# Designing a minibinder for a MATH domain-containing protein

The target is a MATH domain-containing protein from Araneidae.

Target sequence: MAGTNQRQTVDRRVNTSEGHYVRWEISVRDLHLLRSWHFVKNYRTFCKTSPTSWDFKMWFPEVREDGTASLSVSLTRIDSVNVDLEASIWVDIDNLEENLIFPKQSFTKGGMAPGSEMQETVEIVPLPNMRAAIHQNVIVLVTLTISSCHSSE

Starting binder: SEYDELADELDGLLKSLNSKDTQEYYRSLKQRARAVKRMGGPKAERAIRALRSSISFMKRVIDHSARRRRRRNGQ

Co-folded model of the target and the binder:
Amino acid sequence: MAGTNQRQTVDRRVNTSEGHYVRWEISVRDLHLLRSWHFVKNYRTFCKTSPTSWDFKMWFPEVREDGTASLSVSLTRIDSVNVDLEASIWVDIDNLEENLIFPKQSFTKGGMAPGSEMQETVEIVPLPNMRAAIHQNVIVLVTLTISSCHSSE
Amino acid sequence: SEYDELADELDGLLKSLNSKDTQEYYRSLKQRARAVKRMGGPKAERAIRALRSSISFMKRVIDHSARRRRRRNGQ
């Protein structure tokens, strides 16, 4: 049974007057196994003013032998609350020594009405001197930021 | 040392705390850092990594709040 990823997800949440934040940490056994893996999470803000719900998906359509990969993310708003929001997705991919393997990725979209989606695909290339051995564990860090749900007065 | 770097990083965040929730989270991180200082071996290494990730998250929350204030003030 080769290629089975062992995944552990750590979930941390913070709310401020400026927005709602969640961090997920996902351990992935092998960099090349990312191409057969996808990460799916539902996130509810439980905002007292504008409680919104989001479906997040992350996957890697391509991972080459030299470590070059395609990263895809999708964030879909699934609540019906009549408010437009700003959302950001941040993706960091580290080795077990906590060094970045790829440049940090961030995506931001404003004006997200009910049912809208942010979908992004980018090519990512390992940082210099970070061509990882294919057997190295990686840690994928995802941060979602949901803001504008508390109107400023 | 790794712990000293972590402690310095936490101390640097103190002046940037900008809400009740970030102050609570900072206090939680400080408590976790004290507990880690008493650990040894592989448990300490894993705890330091988890704490570093939490600090990174805190930085992102603080930075986002600062960016939103600049947008509101910077007409």
């Amino acid at each position: 049974m080769a290629g089975t990823n062992q995944r552990q997800t750590v979930d941390r949440r913070v709310n401020t007057s400026e927005g709602h934040y969640v961090r997920w940490e996902i351990s992935v056994r092998d960099l090349h196994l990312l191409r057969s893996w996808h990460f799916v999470k539902n996130y509810r803000t439980f905002c007292k003013t504008s409680p919104t719900s989001w479906d997040f998906k992350m996957w890697f359509p391509e991972v080459r032998e030299d470590g070059t990969a395609s990263l895809s993310v999708s964030l879909t708003r699934i609540d019906s609350v009549n408010v437009d929001l700003e959302a950001s997705i941040w993706v960091d991919i580290d080795n077990l020594e906590e060094n970045l393997i790829f440049p940090k990725q961030s995506f931001t979209k404003g004006g997200m009405a009910p049912g809208s989606e942010m979908q992004e695909t980018v090519e990512i290339v390992p940082l210099p001197n970070m061509r990882a051995a294919i057997h190295q564990n990686v840690i994928v860090l995802v941060t979602l930021t949901i803001s504008s749900c508390h109107s400023s007065e | 040392s790794e712990y000293d770097e972590l402690a310095d990083e936490l101390d640097g965040l103190l002046k940037s705390l900008n809400s009740k929730d970030t102050q609570e989270y900072y206090r939680s991180l400080k408590q976790r850092a004290r507990a880690v200082k008493r650990m040894g071996g592989p448990k300490a290494e894993r705890a330091i990594r988890a704490l570093r990730s939490s600090i990174s998250f805190m930085k992102r929350v603080i930075d986002h709040s600062a960016r939103r204030r600049r947008r509101r003030n910077g007409q």

All structures and binding effects here are model predictions, and experiments might show otherwise.

## The binder's third helix

Binder Phe57 lies against target Arg12, Arg13, Val14, Tyr21, Val22, Arg23 and Thr143, while Ile48 and Arg69 graze target Glu98 and Glu18, respectively. Would I48R/F57S/R69Y bind less well than the starting design?

Prediction: Yes, far less well, and no reliable complex emerges. Losing the aromatic ring is a plausible cause, though three substitutions share the result.

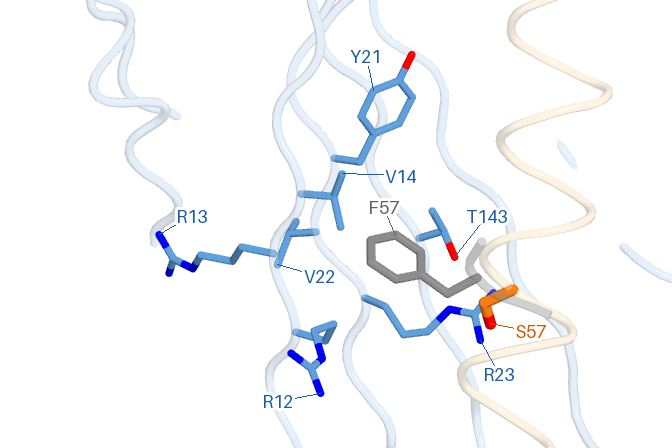
F57S overlaid on the earlier pose near target Val14, Tyr21 and Arg23, with old side chains gray, new ones orange and target residues blue. Dashes in these pictures mark polar contacts in a single prediction; the text counts only contacts that most of the models share.

Binder Val61 rests on target Val14 and Tyr21. What happens to binding with V61I?

Prediction: It stays put. Isoleucine touches the same pair, so its extra carbon seems merely tolerated.

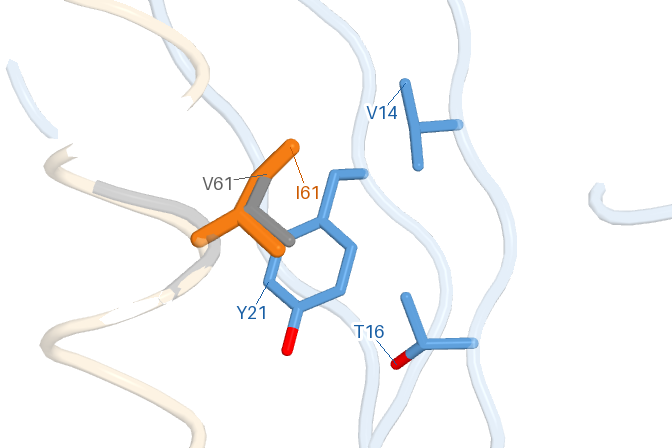
V61I beside target Val14, Thr16 and Tyr21.

Binder Ser53 hydrogen-bonds to target Glu25 and, through its backbone, to Arg23. Does S53N leave binding better or worse?

Prediction: Neither; it looks about equal. Asparagine keeps only the backbone bond, suggesting the Glu25 bond contributes little.

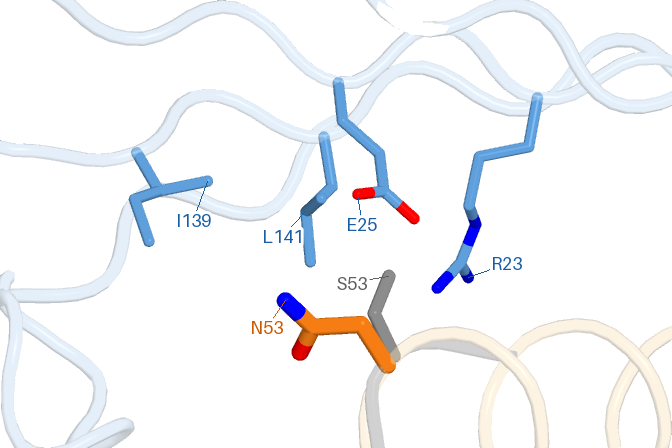
S53N beside target Arg23 and Glu25.

Binder Arg68 forms a salt bridge with target Glu18, hydrogen-bonds to its backbone and to Ser148, and touches Ser147. How does R68M compare with the starting design in affinity?

Prediction: It outperforms it and becomes the current lead. Methionine lies against Glu18 while binder Arg69 takes up the salt bridge, perhaps preserving the attraction with less crowding of positive charges.

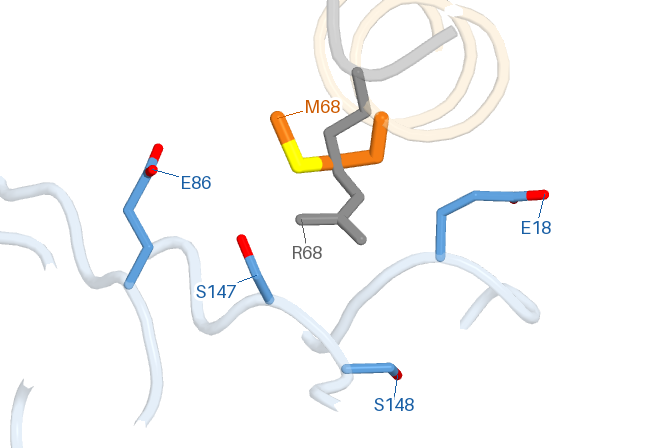
R68M near target Glu18, Ser147 and Ser148.

Binder Arg52, Arg69 and Arg71 form salt bridges with target Glu98, Glu18 and Glu86, respectively. Is R52E/R69L/R71M expected to increase affinity?

Prediction: No, a decrease is expected. All three bridges vanish, and Glu52 faces the like charge of Glu98. These acidic sites probably prefer positive partners, though no substitution is isolated.

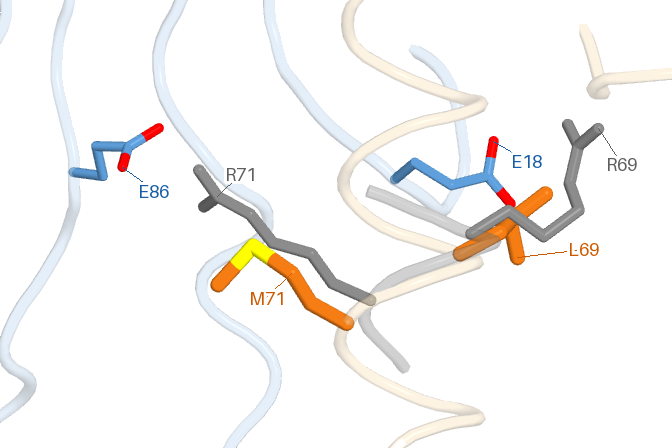
R69L and R71M with target Glu18 and Glu86.

## The target's Val10–Asn15 strand and its surroundings

Binder Asp11 and Lys15 have no steady target contact, and Ser56 only brushes target Arg23. If D11N/K15V/S56D were the only difference from the current lead, would binding remain the same?

Prediction: No, it would increase, and this candidate takes the lead. Binder Asn11 touches target Val10, hydrogen-bonds to Arg12 and pairs backbones with Asp11. Binder Val15 pairs backbones with target Arg13 and Asn15, and Asp56 bridges to target Arg23, despite lying near Asp92. Valine's preference for strands and the new charge pair may both help, but their effects cannot be separated.

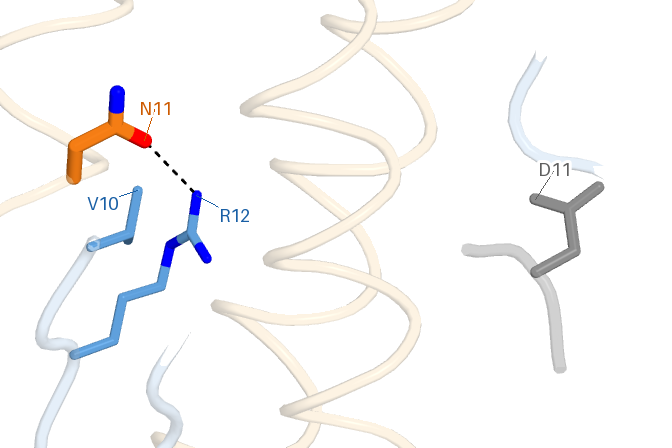
D11N near target Val10 and Arg12, with the old binder overlaid on the new pose.

Binder Glu45, in the third helix, makes no lasting target contact. Would E45K bind less well than the current lead?

Prediction: No, it would bind better, and the substitution is kept. Lys45 makes no lasting contact either. Binder Ser53 gains a hydrogen bond to target Arg23, but the contacts offer no clear explanation.

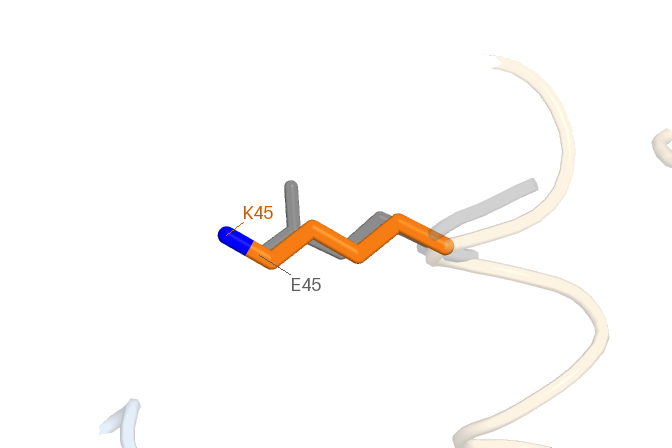
E45K, with no target residue close enough to draw.

The backbone of binder Leu10, in the first helix, hydrogen-bonds to target Arg12. What happens to binding with L10H?

Prediction: It decreases. Histidine only grazes target Asp11, and binder Asn11 and Leu13 lose their backbone pairing, although Gly12 gains some. Leucine may help hold this segment in position.

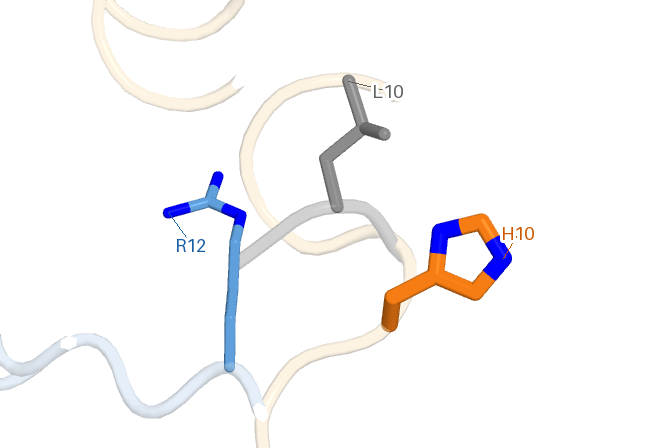
L10H beside target Arg12.

Binder Leu13 pairs backbones with target Arg13, while Ser19 and Ser54 hydrogen-bond to target Glu18 and Arg12, respectively. Does L13F/S19K/S54G leave binding better or worse?

Prediction: Worse. All three interactions disappear, as does the strand pairing of binder Val15. Any of these losses could contribute.

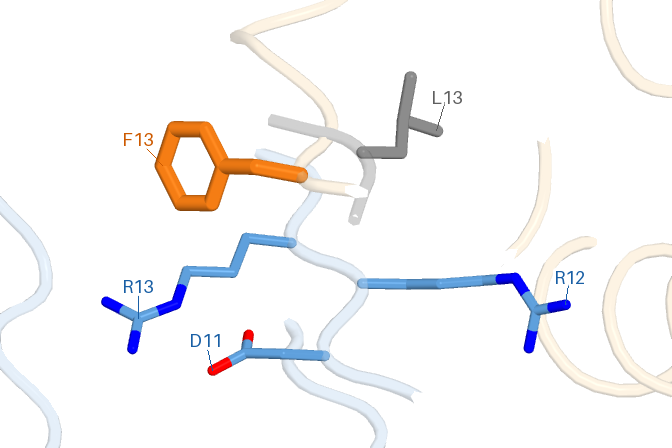
L13F near target Asp11, Arg12 and Arg13.

Binder Leu10 still offers its backbone to target Arg12. How does L10Q compare with the current lead in affinity?

Prediction: It falls short. Glutamine merely brushes target Asp11 and Arg12, and binder Asn11 and Leu13 again lose their pairing. Two polar replacements now suggest that leucine's hydrophobic side chain supports the backbone arrangement.

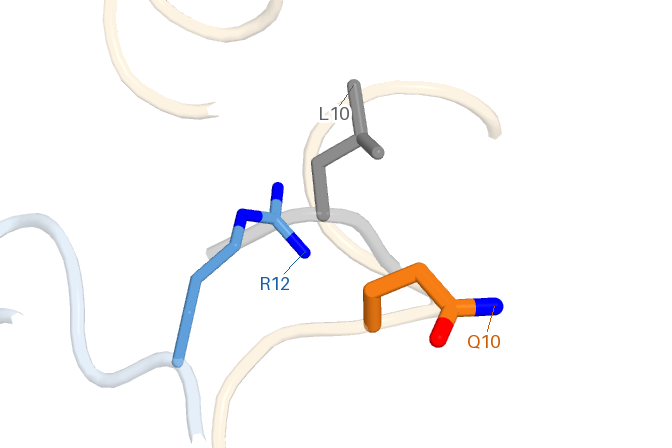
L10Q near target Arg12, with the old binder overlaid on the new pose.

Binder Ala50, in the third helix, also makes a backbone hydrogen bond to target Arg12. Is A50G expected to increase affinity?

Prediction: No, a decrease is expected. Gly50 has no steady target contact, and the pairing around binder residues 10–13 shifts. Alanine strongly favors helices and may keep this backbone aligned with Arg12.

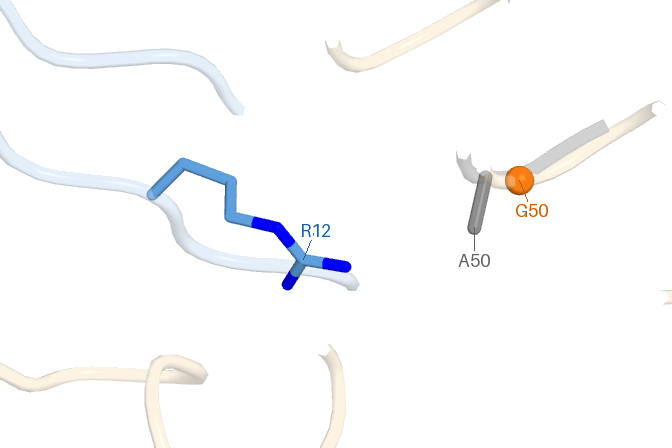
A50G beside target Arg12.

## The target's sheet face and flanking residues

Binder Phe57 covers target Arg12, Val14, Tyr21, Val22, Arg23 and Thr143. If F57V were the only difference from the current lead, would binding remain the same?

Prediction: No, it would decrease. Valine reaches only Arg23. Hydrophobicity alone seems insufficient on a patch that takes a broad ring to cover.

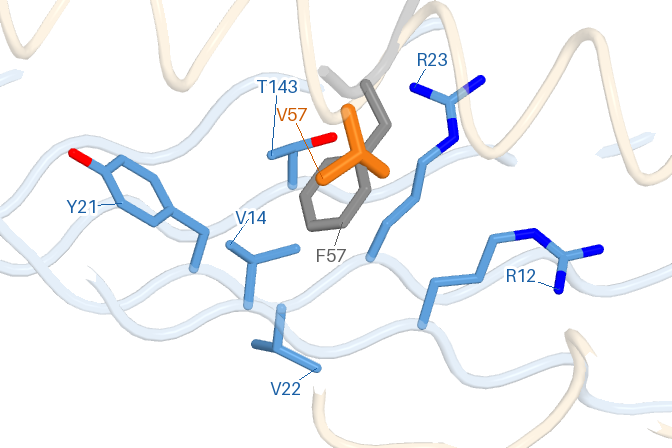
F57V among target Arg12, Val14, Tyr21, Val22, Arg23 and Thr143.

Binder Arg60 lies on target Trp90 and bridges to Asp92, but sits near the positive Arg23 and Lys104. Would R60E bind less well than the current lead?

Prediction: Yes, less well. Glutamate only skims Arg23. The lost Trp90 and Asp92 contacts apparently outweigh any relief from repulsion.

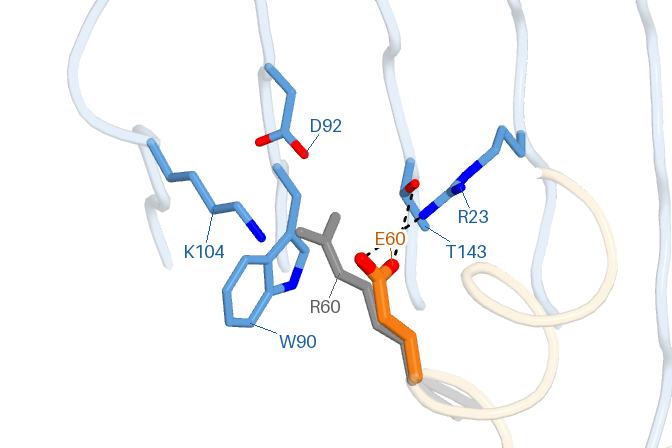
R60E near target Arg23, Trp90, Asp92 and Lys104.

Binder Val15 and Leu17 pair backbones with the target strand, Val15 also touches target Val14, and Val61 rests on target Tyr21. What happens to binding with V15L/L17E/V61L?

Prediction: It decreases sharply. The pairing survives and Leu61 touches both Val14 and Tyr21, so contacts explain little. Weaker strand preference or poorer packing within the binder might be responsible.

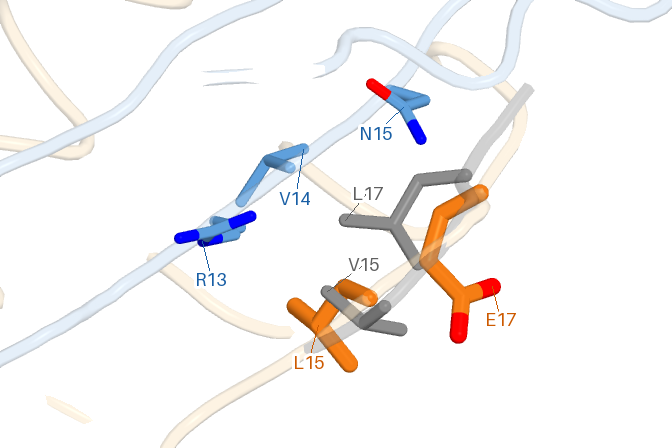
V15L and L17E alongside target Arg13, Val14 and Asn15.

Binder Ser19 hydrogen-bonds to target Glu18, the Ala50 backbone bonds to target Arg12, and Arg52 bridges to target Glu98. Does S19R/A50V/R52K leave binding better or worse?

Prediction: Worse. Lys52 preserves the bridge, but Arg19 loses contact and Val50 only grazes Arg12. Valine, like glycine, suits helices less than alanine does, which may be part of the cause.

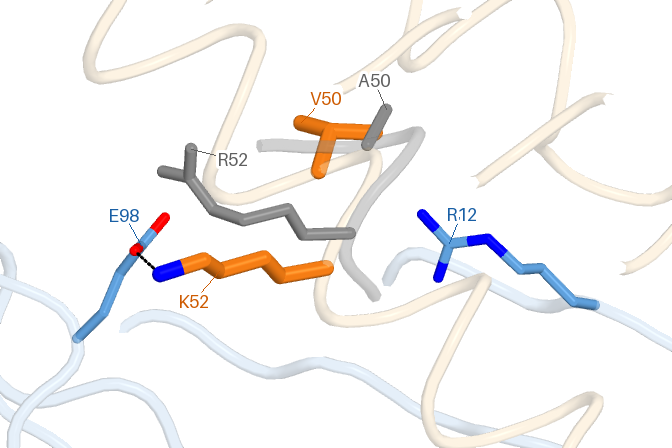
R52K and A50V with target Glu98 and Arg12.

Binder Leu17 pairs backbones with target Asn15, Phe57 covers the patch around target Val14 and Tyr21, and Val61 touches Tyr21. How does L17V/F57Y/V61M compare with the current lead in affinity?

Prediction: It falls far short, with no trustworthy bound structure. Enlarging two neighboring side chains may overcrowd the patch, though L17V could also contribute.

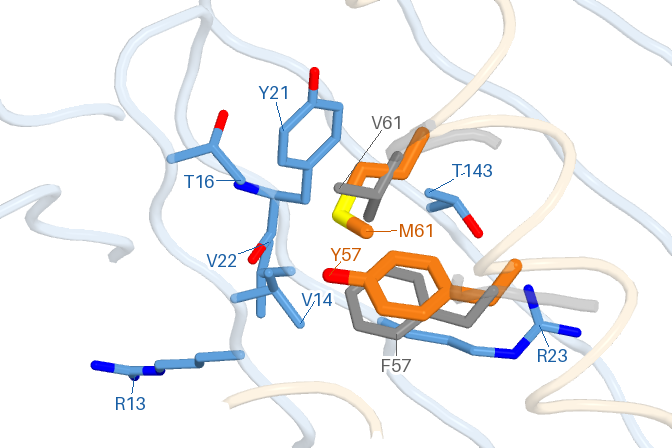
F57Y and V61M near target Val14, Tyr21 and Arg23.

Binder Val61 sits against the ring of target Tyr21. Is V61K expected to increase affinity?

Prediction: No, a large decrease is expected, and the binder finds no convincing placement. Since isoleucine was tolerated, the likely problem is burying a long, charged side chain against a nonpolar surface.

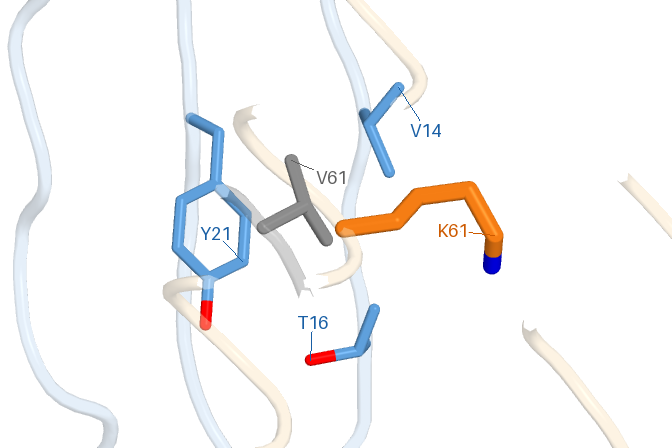
V61K overlaid on the earlier pose near target Val14, Thr16 and Tyr21.

Binder Ser54 hydrogen-bonds to target Arg12. If S54T were the only difference from the current lead, would binding remain the same?

Prediction: No, it would increase, and the substitution is kept. Threonine retains the hydrogen bond and also presses against Arg12, probably through its added methyl group. Binder Ser16 gains a bond to target Asn15, while Ser53 loses one to target Arg23.

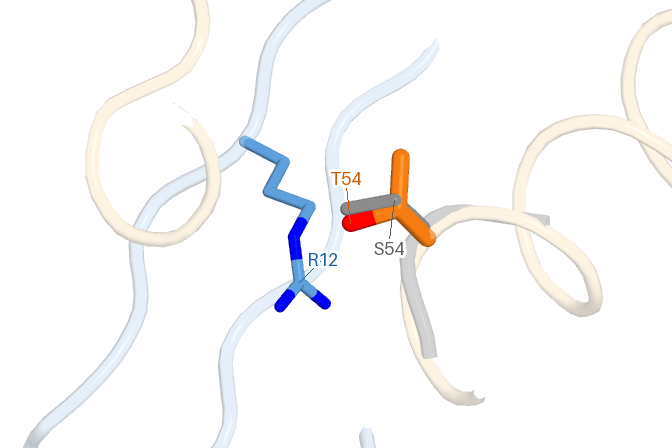
S54T beside target Arg12.

## The whole interface

The best design carries D11N/K15V/E45K/S54T/S56D/R68M and is predicted to bind far better than the starting design, with a confidently modelled interface.

Final binder: SEYDELADELNGLLVSLNSKDTQEYYRSLKQRARAVKRMGGPKAKRAIRALRSTIDFMKRVIDHSARMRRRRNGQ

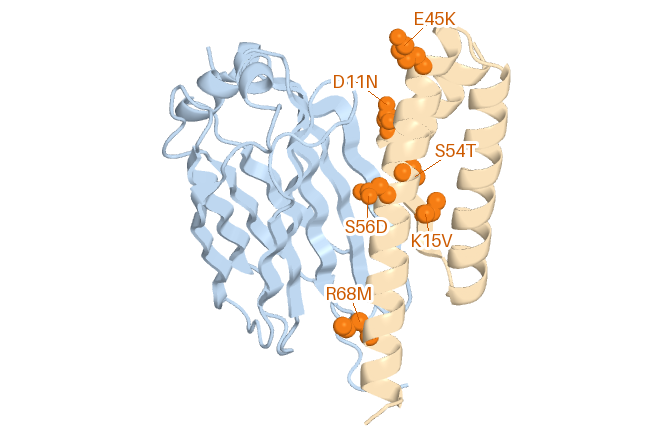
The final complex, with the target pale blue, the binder pale orange and side chains that differ from the start as orange spheres.

The predictions favor a binder that pairs a strand with target Asp11–Asn15 and lays a helix across the neighboring sheet. Binder Asn11 and Val15, introduced together with Asp56, support that pairing, and Leu10 appears to position it. Target Arg12 is best served by the helical backbone of binder Ala50 and the hydroxyl and methyl of Thr54.

The patch around target Val14 and Tyr21 favors phenylalanine at binder position 57 and valine or isoleucine at 61. Around it, the favored design matches charges: binder Asp56 to target Arg23, Arg60 to Asp92 beside Trp90, and arginines to Glu18, Glu86 and Glu98. Methionine is preferred to arginine at binder position 68, and lysine at 45 helps for unclear reasons.

The predictions argue against polar residues at binder position 10, glycine at 50, a small side chain at 57, glutamate at 60, lysine at 61, and removing several salt bridges at once.